# Mutating a three-helix minibinder against ribosomal protein eL8

The target was large ribosomal subunit protein eL8 from Cenarchaeum symbiosum: MAKGYYVKFETPKDLVNPILEALRAATQSGKVKKGTNEATKAIERGTSKLVVIAEDVEPPEVVAHLPILCDEQGAAYAFVPSKQDLGKALGIDITSAAAILDSGDAQHIVDQVISSIAKIKGETGK

The starting binder had 63 residues: SENAILVGYARSLINESSISDEKKRFLVRRLDLLVKALREGGIESVKPLRNMLKFVIDEIDNA

The two are predicted to dock like this:
């Protein structure tokens, strides 16, 4: 319900379902790493195309490092409201974070999301 | 601070891993020494702790 303090920007509401669909498609036809530790590894190794972080993680310290690492590395990331919706998109019950490594059939959606988020961060990252 | 957040994650990752208690103590000691050096030098950049986190991840994976 409440957003964690690590939520650095507002992901547009109209991108949430596209992000979840991109995760579904990339799980089927590409490569997705599920969970905070696997996402962290992907960021550090420079292999992530998009990191997705749930806004409702408790305790928030589980994922609070992800935006920091992404900003340091120049890695793209976005937020979705619910860890349950994030897990469901990946075919699991629940997860706090995920990383798309290979977009597969979702490449157009992922590119659109990355462009939209980059624009928003430019407007709010002063 | 952002460095405090990175330290917290690194400690949690070490403690929750399946590596030996000896390796956990080694990694925590390395982390604590870095934190001390950064604090004493007034270093606010996250880059050293990010690099330490990468080292920790690799040590856990190679155990």
């Amino acid at each position: 319900m409440a957003k964690g303090y690590y939520v650095k920007f507002e992901t547009p509401k109209d991108l949430v379902n596209p992000i979840l669909e991109a995760l579904r498609a990339a799980t089927q036809s590409g490569k997705v790493k599920k969970g905070t530790n696997e996402a962290t590894k992907a960021i550090e190794r420079g292999t992530s195309k998009l990191v997705v972080i749930a806004e409702d993680v408790e305790p928030p310290e589980v994922v609070a490092h992800l935006p920091i690492l992404c900003d340091e590395q120049g890695a793209a990331y976005a937020f979705v409201p619910s860890k349950q919706d994030l897990g469901k998109a990946l075919g699991i019950d629940i997860t706090s974070a995920a990383a798309i490594l290979d977009s597969g059939d979702a490449q157009h959606i992922v590119d659109q999301v990355i462009s939209s988020i980059a624009k928003i961060k430019g407007e709010t990252g002063k | 601070s952002e460095n405090a957040i990175l330290v917290g994650y690194a400690r949690s990752l070490i403690n929750e891993s399946s590596i030996s208690d000896e390796k956990k103590r080694f990694l925590v000691r390395r982390l604590d020494l870095l934190v001390k050096a950064l604090r004493e030098g007034g270093i606010e950049s996250v880059k050293p702790l990010r690099n330490m986190l990468k080292f920790v991840i690799d040590e856990i994976d190679n155990a």

The site was mostly helical. Target A64, H65, I68 and L69 formed a largely nonpolar patch, accompanied by polar target N37, T40 and Q73 and charged target K41, E44, R45 and E72. Binder helix 1 laid I5 and L6 on the patch and hydrogen-bonded to target N37 through Y9. Binder helix 3 added packing and salt bridges, while helix 2 stayed out of the interface. All structures and binding outcomes here were computed, and none was measured experimentally.

## Trial 1: V to F at position 35, G to A at 41, R to S at 50, K to R at 54

Binder V35 and G41, in helix 2, had no stable target contacts. In helix 3, binder R50 formed a salt bridge with target E44, packed against target L69, E72 and Q73, and hydrogen-bonded to the last. Binder K54 only grazed target E44.

Predicted binding was about the same, so the starting design remained the running best. Binder S50 hydrogen-bonded to target E44, E72 and Q73, and binder R54 formed a salt bridge with target E44. These contacts may have offset the lost packing.

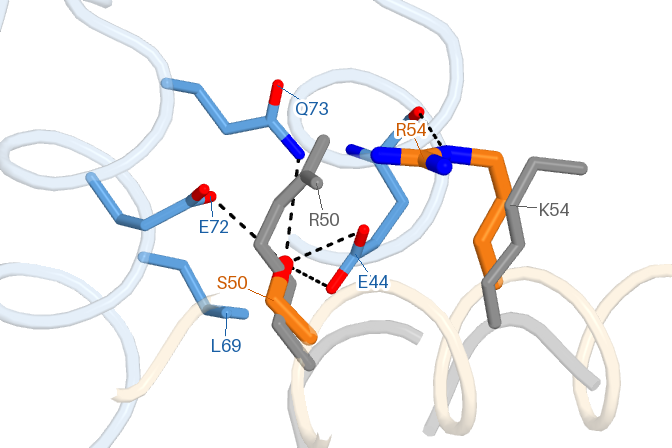
R to S at position 50 and K to R at 54 are shown with target E44, L69, E72 and Q73, with old side chains gray, new ones orange and target residues blue. In every panel, a dashed line is a polar contact in that particular model; the text counts only contacts that most of the models share.

## Trial 2: L to F at position 13

Binder L13, in helix 1, scarcely reached target N37. With this mutation, the modelled interaction became much stronger, and the design became the running best.

Binder F13 packed against target N37 and K41, and binder D61 gained packing against target K41. The ring probably spanned a gap that leucine left open. Even polar side chains offer surfaces for such packing.

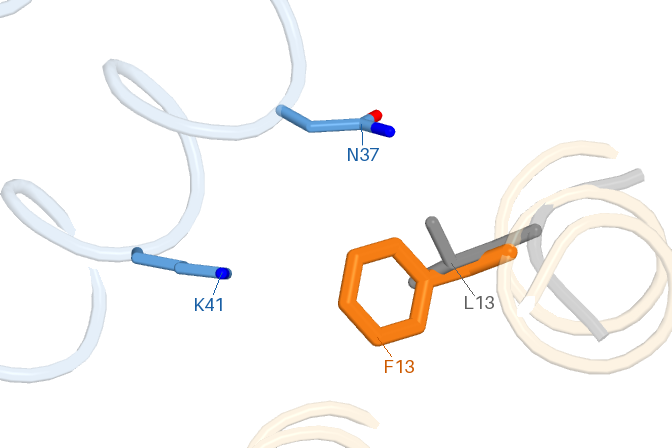
L to F at position 13 is shown with target N37 and K41.

## Trial 3: N to L at position 15, N to R at 51, K to R at 54, V to I at 56

Of these binder residues, only K54 reached the target, brushing its E44. The variant was predicted to bind better, and all four mutations were carried forward.

Binder R54 packed against target E44 and formed a salt bridge with it, while binder R50 lost one with target E72. Arginine's reach may have helped, but the same mutation brought no net gain in trial 1, so the credit could not be assigned.

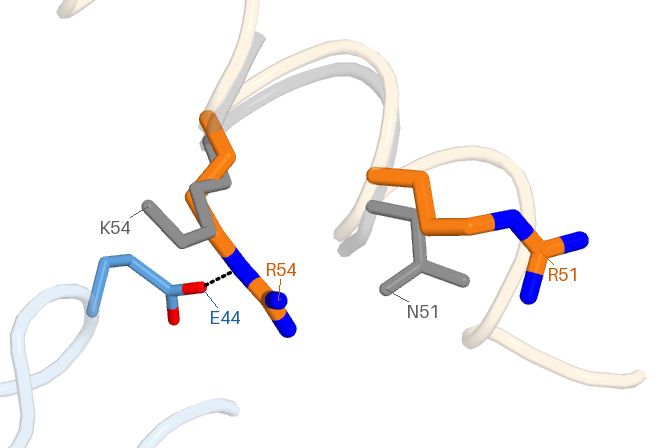
K to R at position 54 and N to R at 51 are shown with target E44.

## Trial 4: L to Q at position 6, Y to E at 9, V to R at 46, D to Y at 58

Binder L6 rested on target H65, I68 and L69, while binder Y9 engaged target N37, T40 and H65. Binder V46 lay against target E72, and binder D58 grazed target R45.

Predicted binding weakened sharply, and the mutations were dropped. The binder could not be placed reliably, leaving its contacts unknown. Replacing leucine and tyrosine with more polar residues plausibly removed central packing, though no mutation was tested alone.

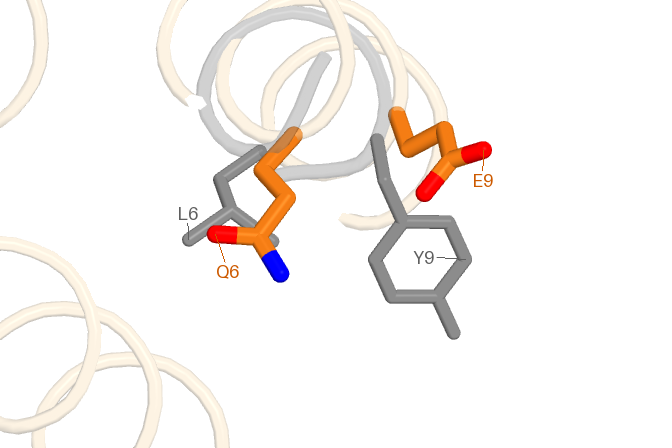
Y to E at position 9 and L to Q at 6 are shown with the old binder laid onto the new pose.

## Trial 5: F to M at position 13

Binder F13 lay against target N37 and K41. Methionine left the modelled interaction about as strong, and phenylalanine stayed. Binder M13 packed only against target N37, suggesting that reaching this residue mattered more than having a ring.

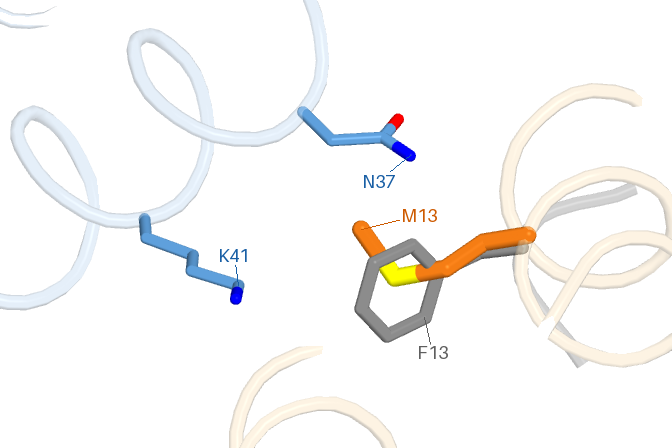
F to M at position 13 is shown with target N37 and K41.

## Trial 6: G to A at position 41

Binder G41 had no lasting contact with the target. The mutation made little difference to predicted binding and was not kept. Alanine also stayed clear of the target. The salt bridge from binder R54 to target E44 gave way to a backbone hydrogen bond, hinting that the bridge was dispensable.

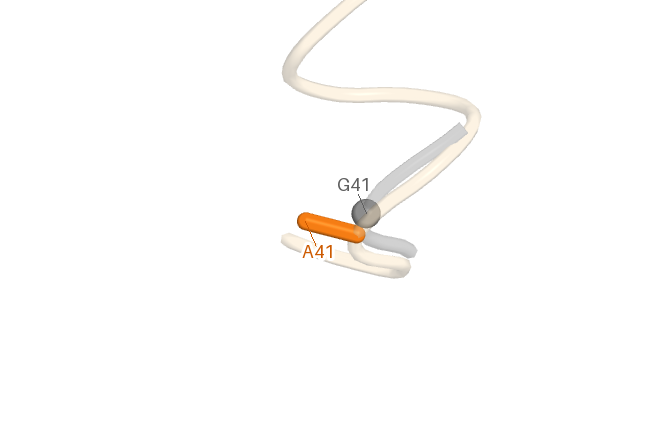
G to A at position 41 is shown on the binder.

## Trial 7: V to I at position 28, E to R at 40, R to V at 50, A to Q at 63

Binder R50 contacted target E44, L69, E72 and Q73, whereas binder V28, E40 and A63 lay outside the interface. Predicted binding held roughly level, and the running best stood.

Binder V50 packed against target L69, E72 and Q73 without arginine's polar bonds. The position apparently did not require a charge.

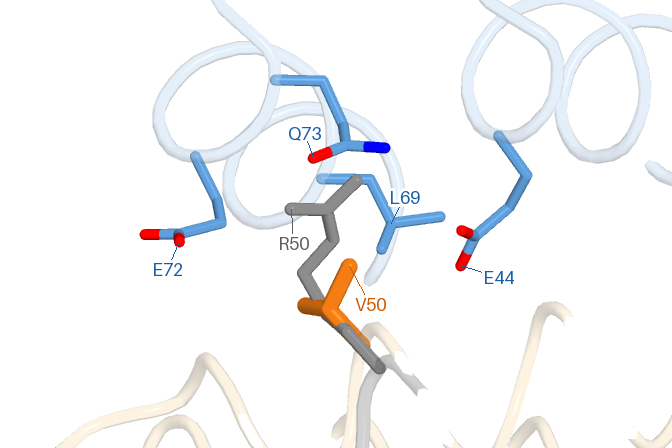
R to V at position 50 is shown with target E44, L69, E72 and Q73.

## Trial 8: A to E at position 4, E to Q at 16, V to H at 35, A to D at 63

None of these binder residues, spread over helices 1 and 2 and the chain's end, touched the target consistently. The modelled interaction got weaker, and the variant was set aside.

Binder Q16 brushed target N37, and binder R50 lost contact with target L69 and Q73. The mutated residues' own contacts did not explain the decline, which may have reflected a change within the helical bundle.

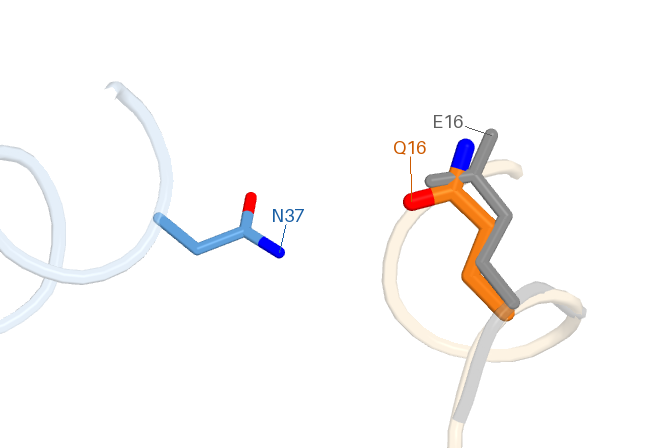
E to Q at position 16 is shown with target N37.

## Trial 9: F to L at position 13, V to H at 35, G to A at 41, R to S at 50

Binder F13 covered target N37 and K41, and binder R50 reached target E44, L69, E72 and Q73. The other two had no stable target partners. This combination was predicted to bind worse and was discarded.

Binder L13 only grazed target N37, while binder S50 hydrogen-bonded to target E44 and Q73. Reversing trial 2 was the likeliest cause, although histidine at 35 may have contributed.

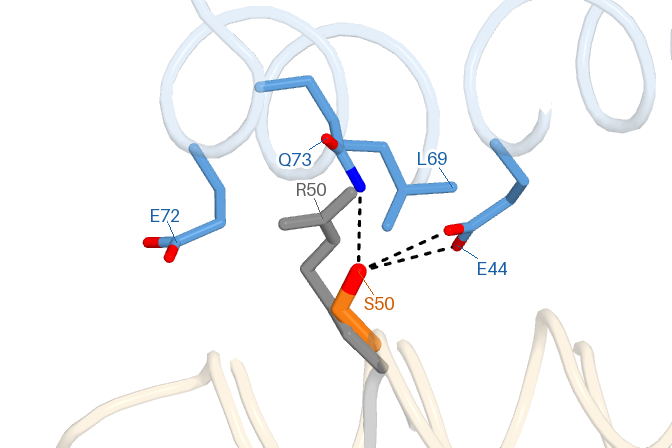
R to S at position 50 is shown with target E44, L69, E72 and Q73.

## Trial 10: V to A at position 7, F to Y at 13, G to A at 41, E to K at 44

Binder V7, G41 and the loop residue E44 were outside the interface, while binder F13 met target N37 and K41. Predicted binding was essentially unchanged, and nothing was carried forward.

Binder Y13 preserved both contacts and added a hydrogen bond to target K41. Such bonds compete with water, which may explain the lack of a gain.

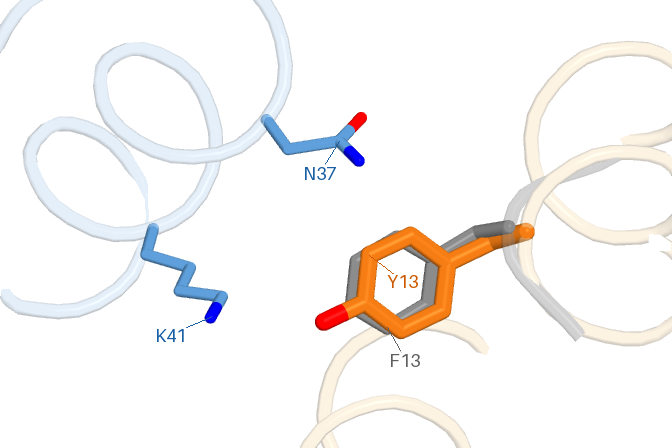
F to Y at position 13 is shown with target N37 and K41.

## Trial 11: F to L at position 13, E to Q at 16, R to S at 50, R to N at 51

Binder F13 rested on target N37 and K41, and binder R50 engaged target E44, L69, E72 and Q73. Binder E16 and R51 had no persistent target contacts. Together, the mutations were predicted to weaken binding, so the running best stayed.

Binder S50 hydrogen-bonded to target E44 and E72, but binder L13 hardly reached target N37. Lost packing at position 13 was again a likely cause.

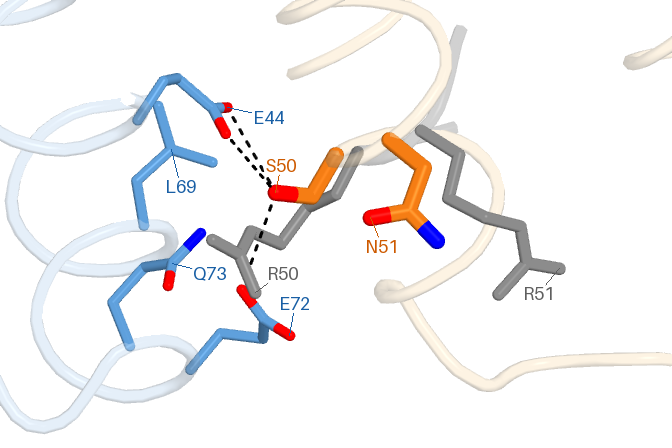
R to S at position 50 and R to N at 51 are shown with target E44, L69, E72 and Q73.

## Trial 12: L to A at position 6, L to N at 15, E to Q at 16, V to H at 35

Only binder L6 sat in the interface, against target H65, I68 and L69. The modelled interaction became far weaker, and the variant was rejected.

No dependable arrangement of the complex emerged. Alanine was probably too short to cover the nonpolar patch. As in trial 4, however, leucine was lost alongside other changes.

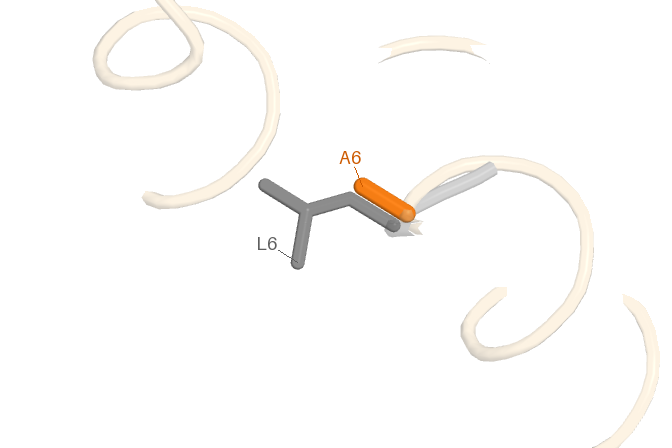
L to A at position 6 is shown with the old binder laid onto the new pose.

## Trial 13: A to M at position 10, A to S at 37, R to Q at 39, E to R at 40

Binder A10 in helix 1 and A37, R39 and E40 in helix 2 all lacked stable target contacts. The mutations were predicted to strengthen binding, and all four entered the running best.

The new residues also stayed outside the interface. Binder L53 gained packing against target E44, while binder L6 lost it against target H65 and I68. These shifts did not clearly explain the improvement.

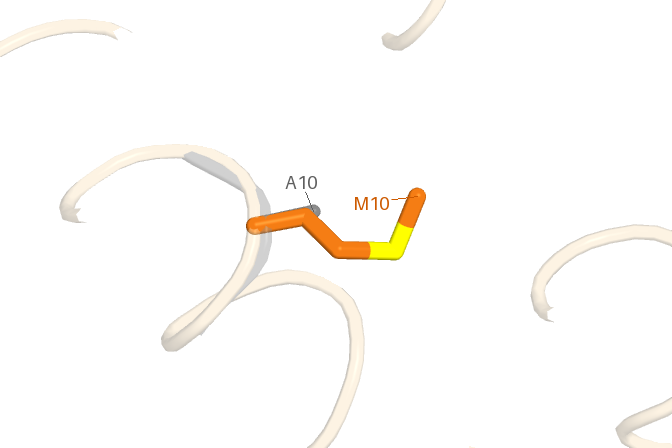
A to M at position 10 is shown on the binder.

## Trial 14: E to V at position 2, F to N at 13, R to H at 54, I to R at 57

Binder E2 touched target I68, and binder F13 met target N37 and K41. Binder R54 paired with target E44, and binder I57 lay against target K41 and E44.

The variant was predicted to bind far worse and was dropped. Its placement was too uncertain to assign contacts. Asparagine probably lacked the reach needed at 13, and arginine at 57 may have repelled target K41, but neither effect was isolated.

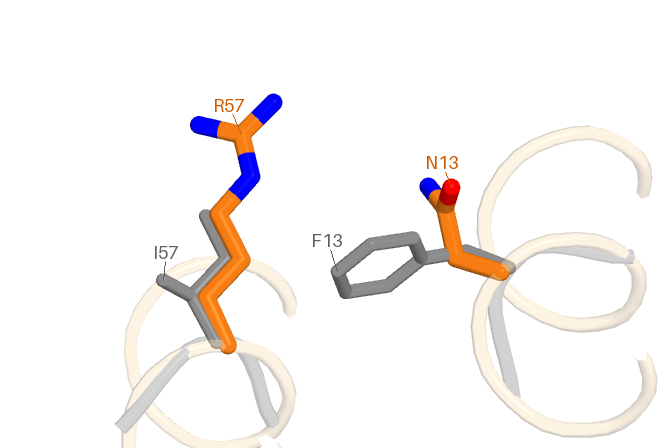
I to R at position 57 and F to N at 13 are shown with the old binder laid onto the new pose.

## Trial 15: R to S at position 50

Binder R50 bonded to target E44 and Q73 and packed against target L69 and E72. Predicted binding changed little, and arginine was retained.

Binder S50 hydrogen-bonded to target E44 and Q73, apparently an adequate substitute. This suggested that other mutations caused the declines in trials 9 and 11.

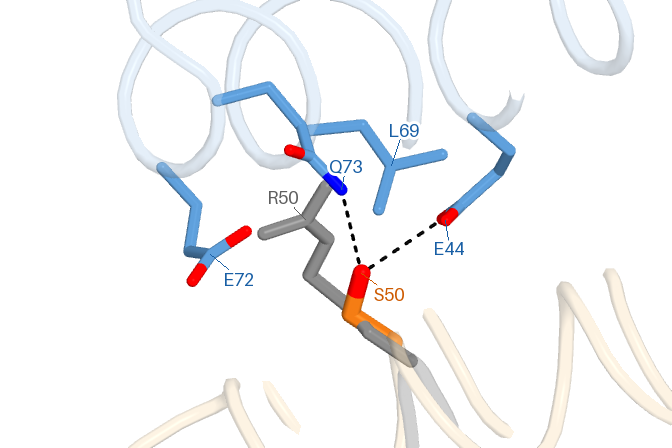
R to S at position 50 is shown with target E44, L69, E72 and Q73.

## Trial 16: A to E at position 4, V to A at 7, G to A at 41, A to D at 63

None of these binder residues made lasting target contacts. The modelled interaction stayed about the same, and the mutations were not kept.

The replacements made no such contacts either. Tolerance of binder E4 and D63 here pointed toward binder Q16 or H35 as the liability in trial 8.

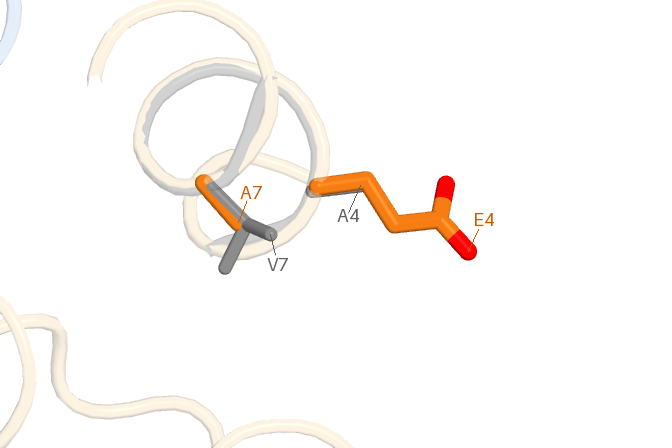
A to E at position 4 and V to A at 7 are shown on the binder.

## The final design

The overall best combined the mutations of trials 2, 3 and 13. It formed a confidently modelled interface and was predicted to bind far better than the start.

Its sequence was: SENAILVGYMRSFILESSISDEKKRFLVRRLDLLVKSLQRGGIESVKPLRRMLRFIIDEIDNA

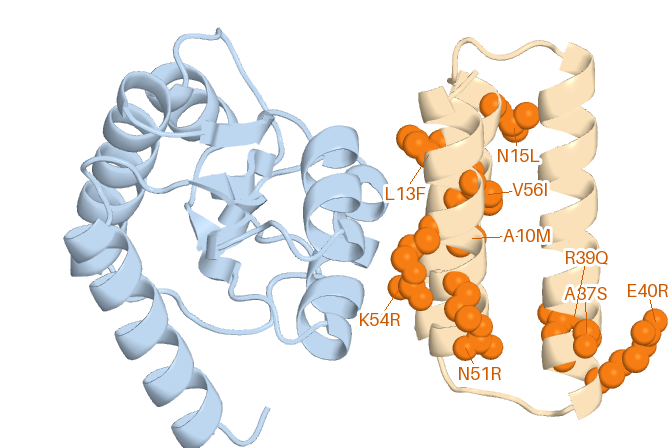
The final complex is shown with the target pale blue, the binder pale orange and side chains that differ from the start as orange spheres.

## What the target wants from a binder

The predictions most clearly favored a side chain at binder position 13 long enough to pack against target N37. Phenylalanine, methionine and tyrosine served comparably, while leucine fell short. The best design also kept nonpolar binder I5 and L6 on the patch from target A64 to L69, and aromatic binder Y9 against target N37, T40 and H65.

On helix 3, binder V46, L53 and I57 supplied nonpolar packing. Complementary charges paired binder K47 with target E72, binder R50 and R54 with target E44, and binder D61 with target K41 and R45. Individual salt bridges seemed less critical, and position 50 accepted serine or valine.

The predictions strongly disfavored combinations that put small or polar residues at binder positions 6, 9, 13 or 57. Glutamine at 16 and histidine at 35 appeared only in designs predicted to bind worse, so both merit caution, although neither was tested alone.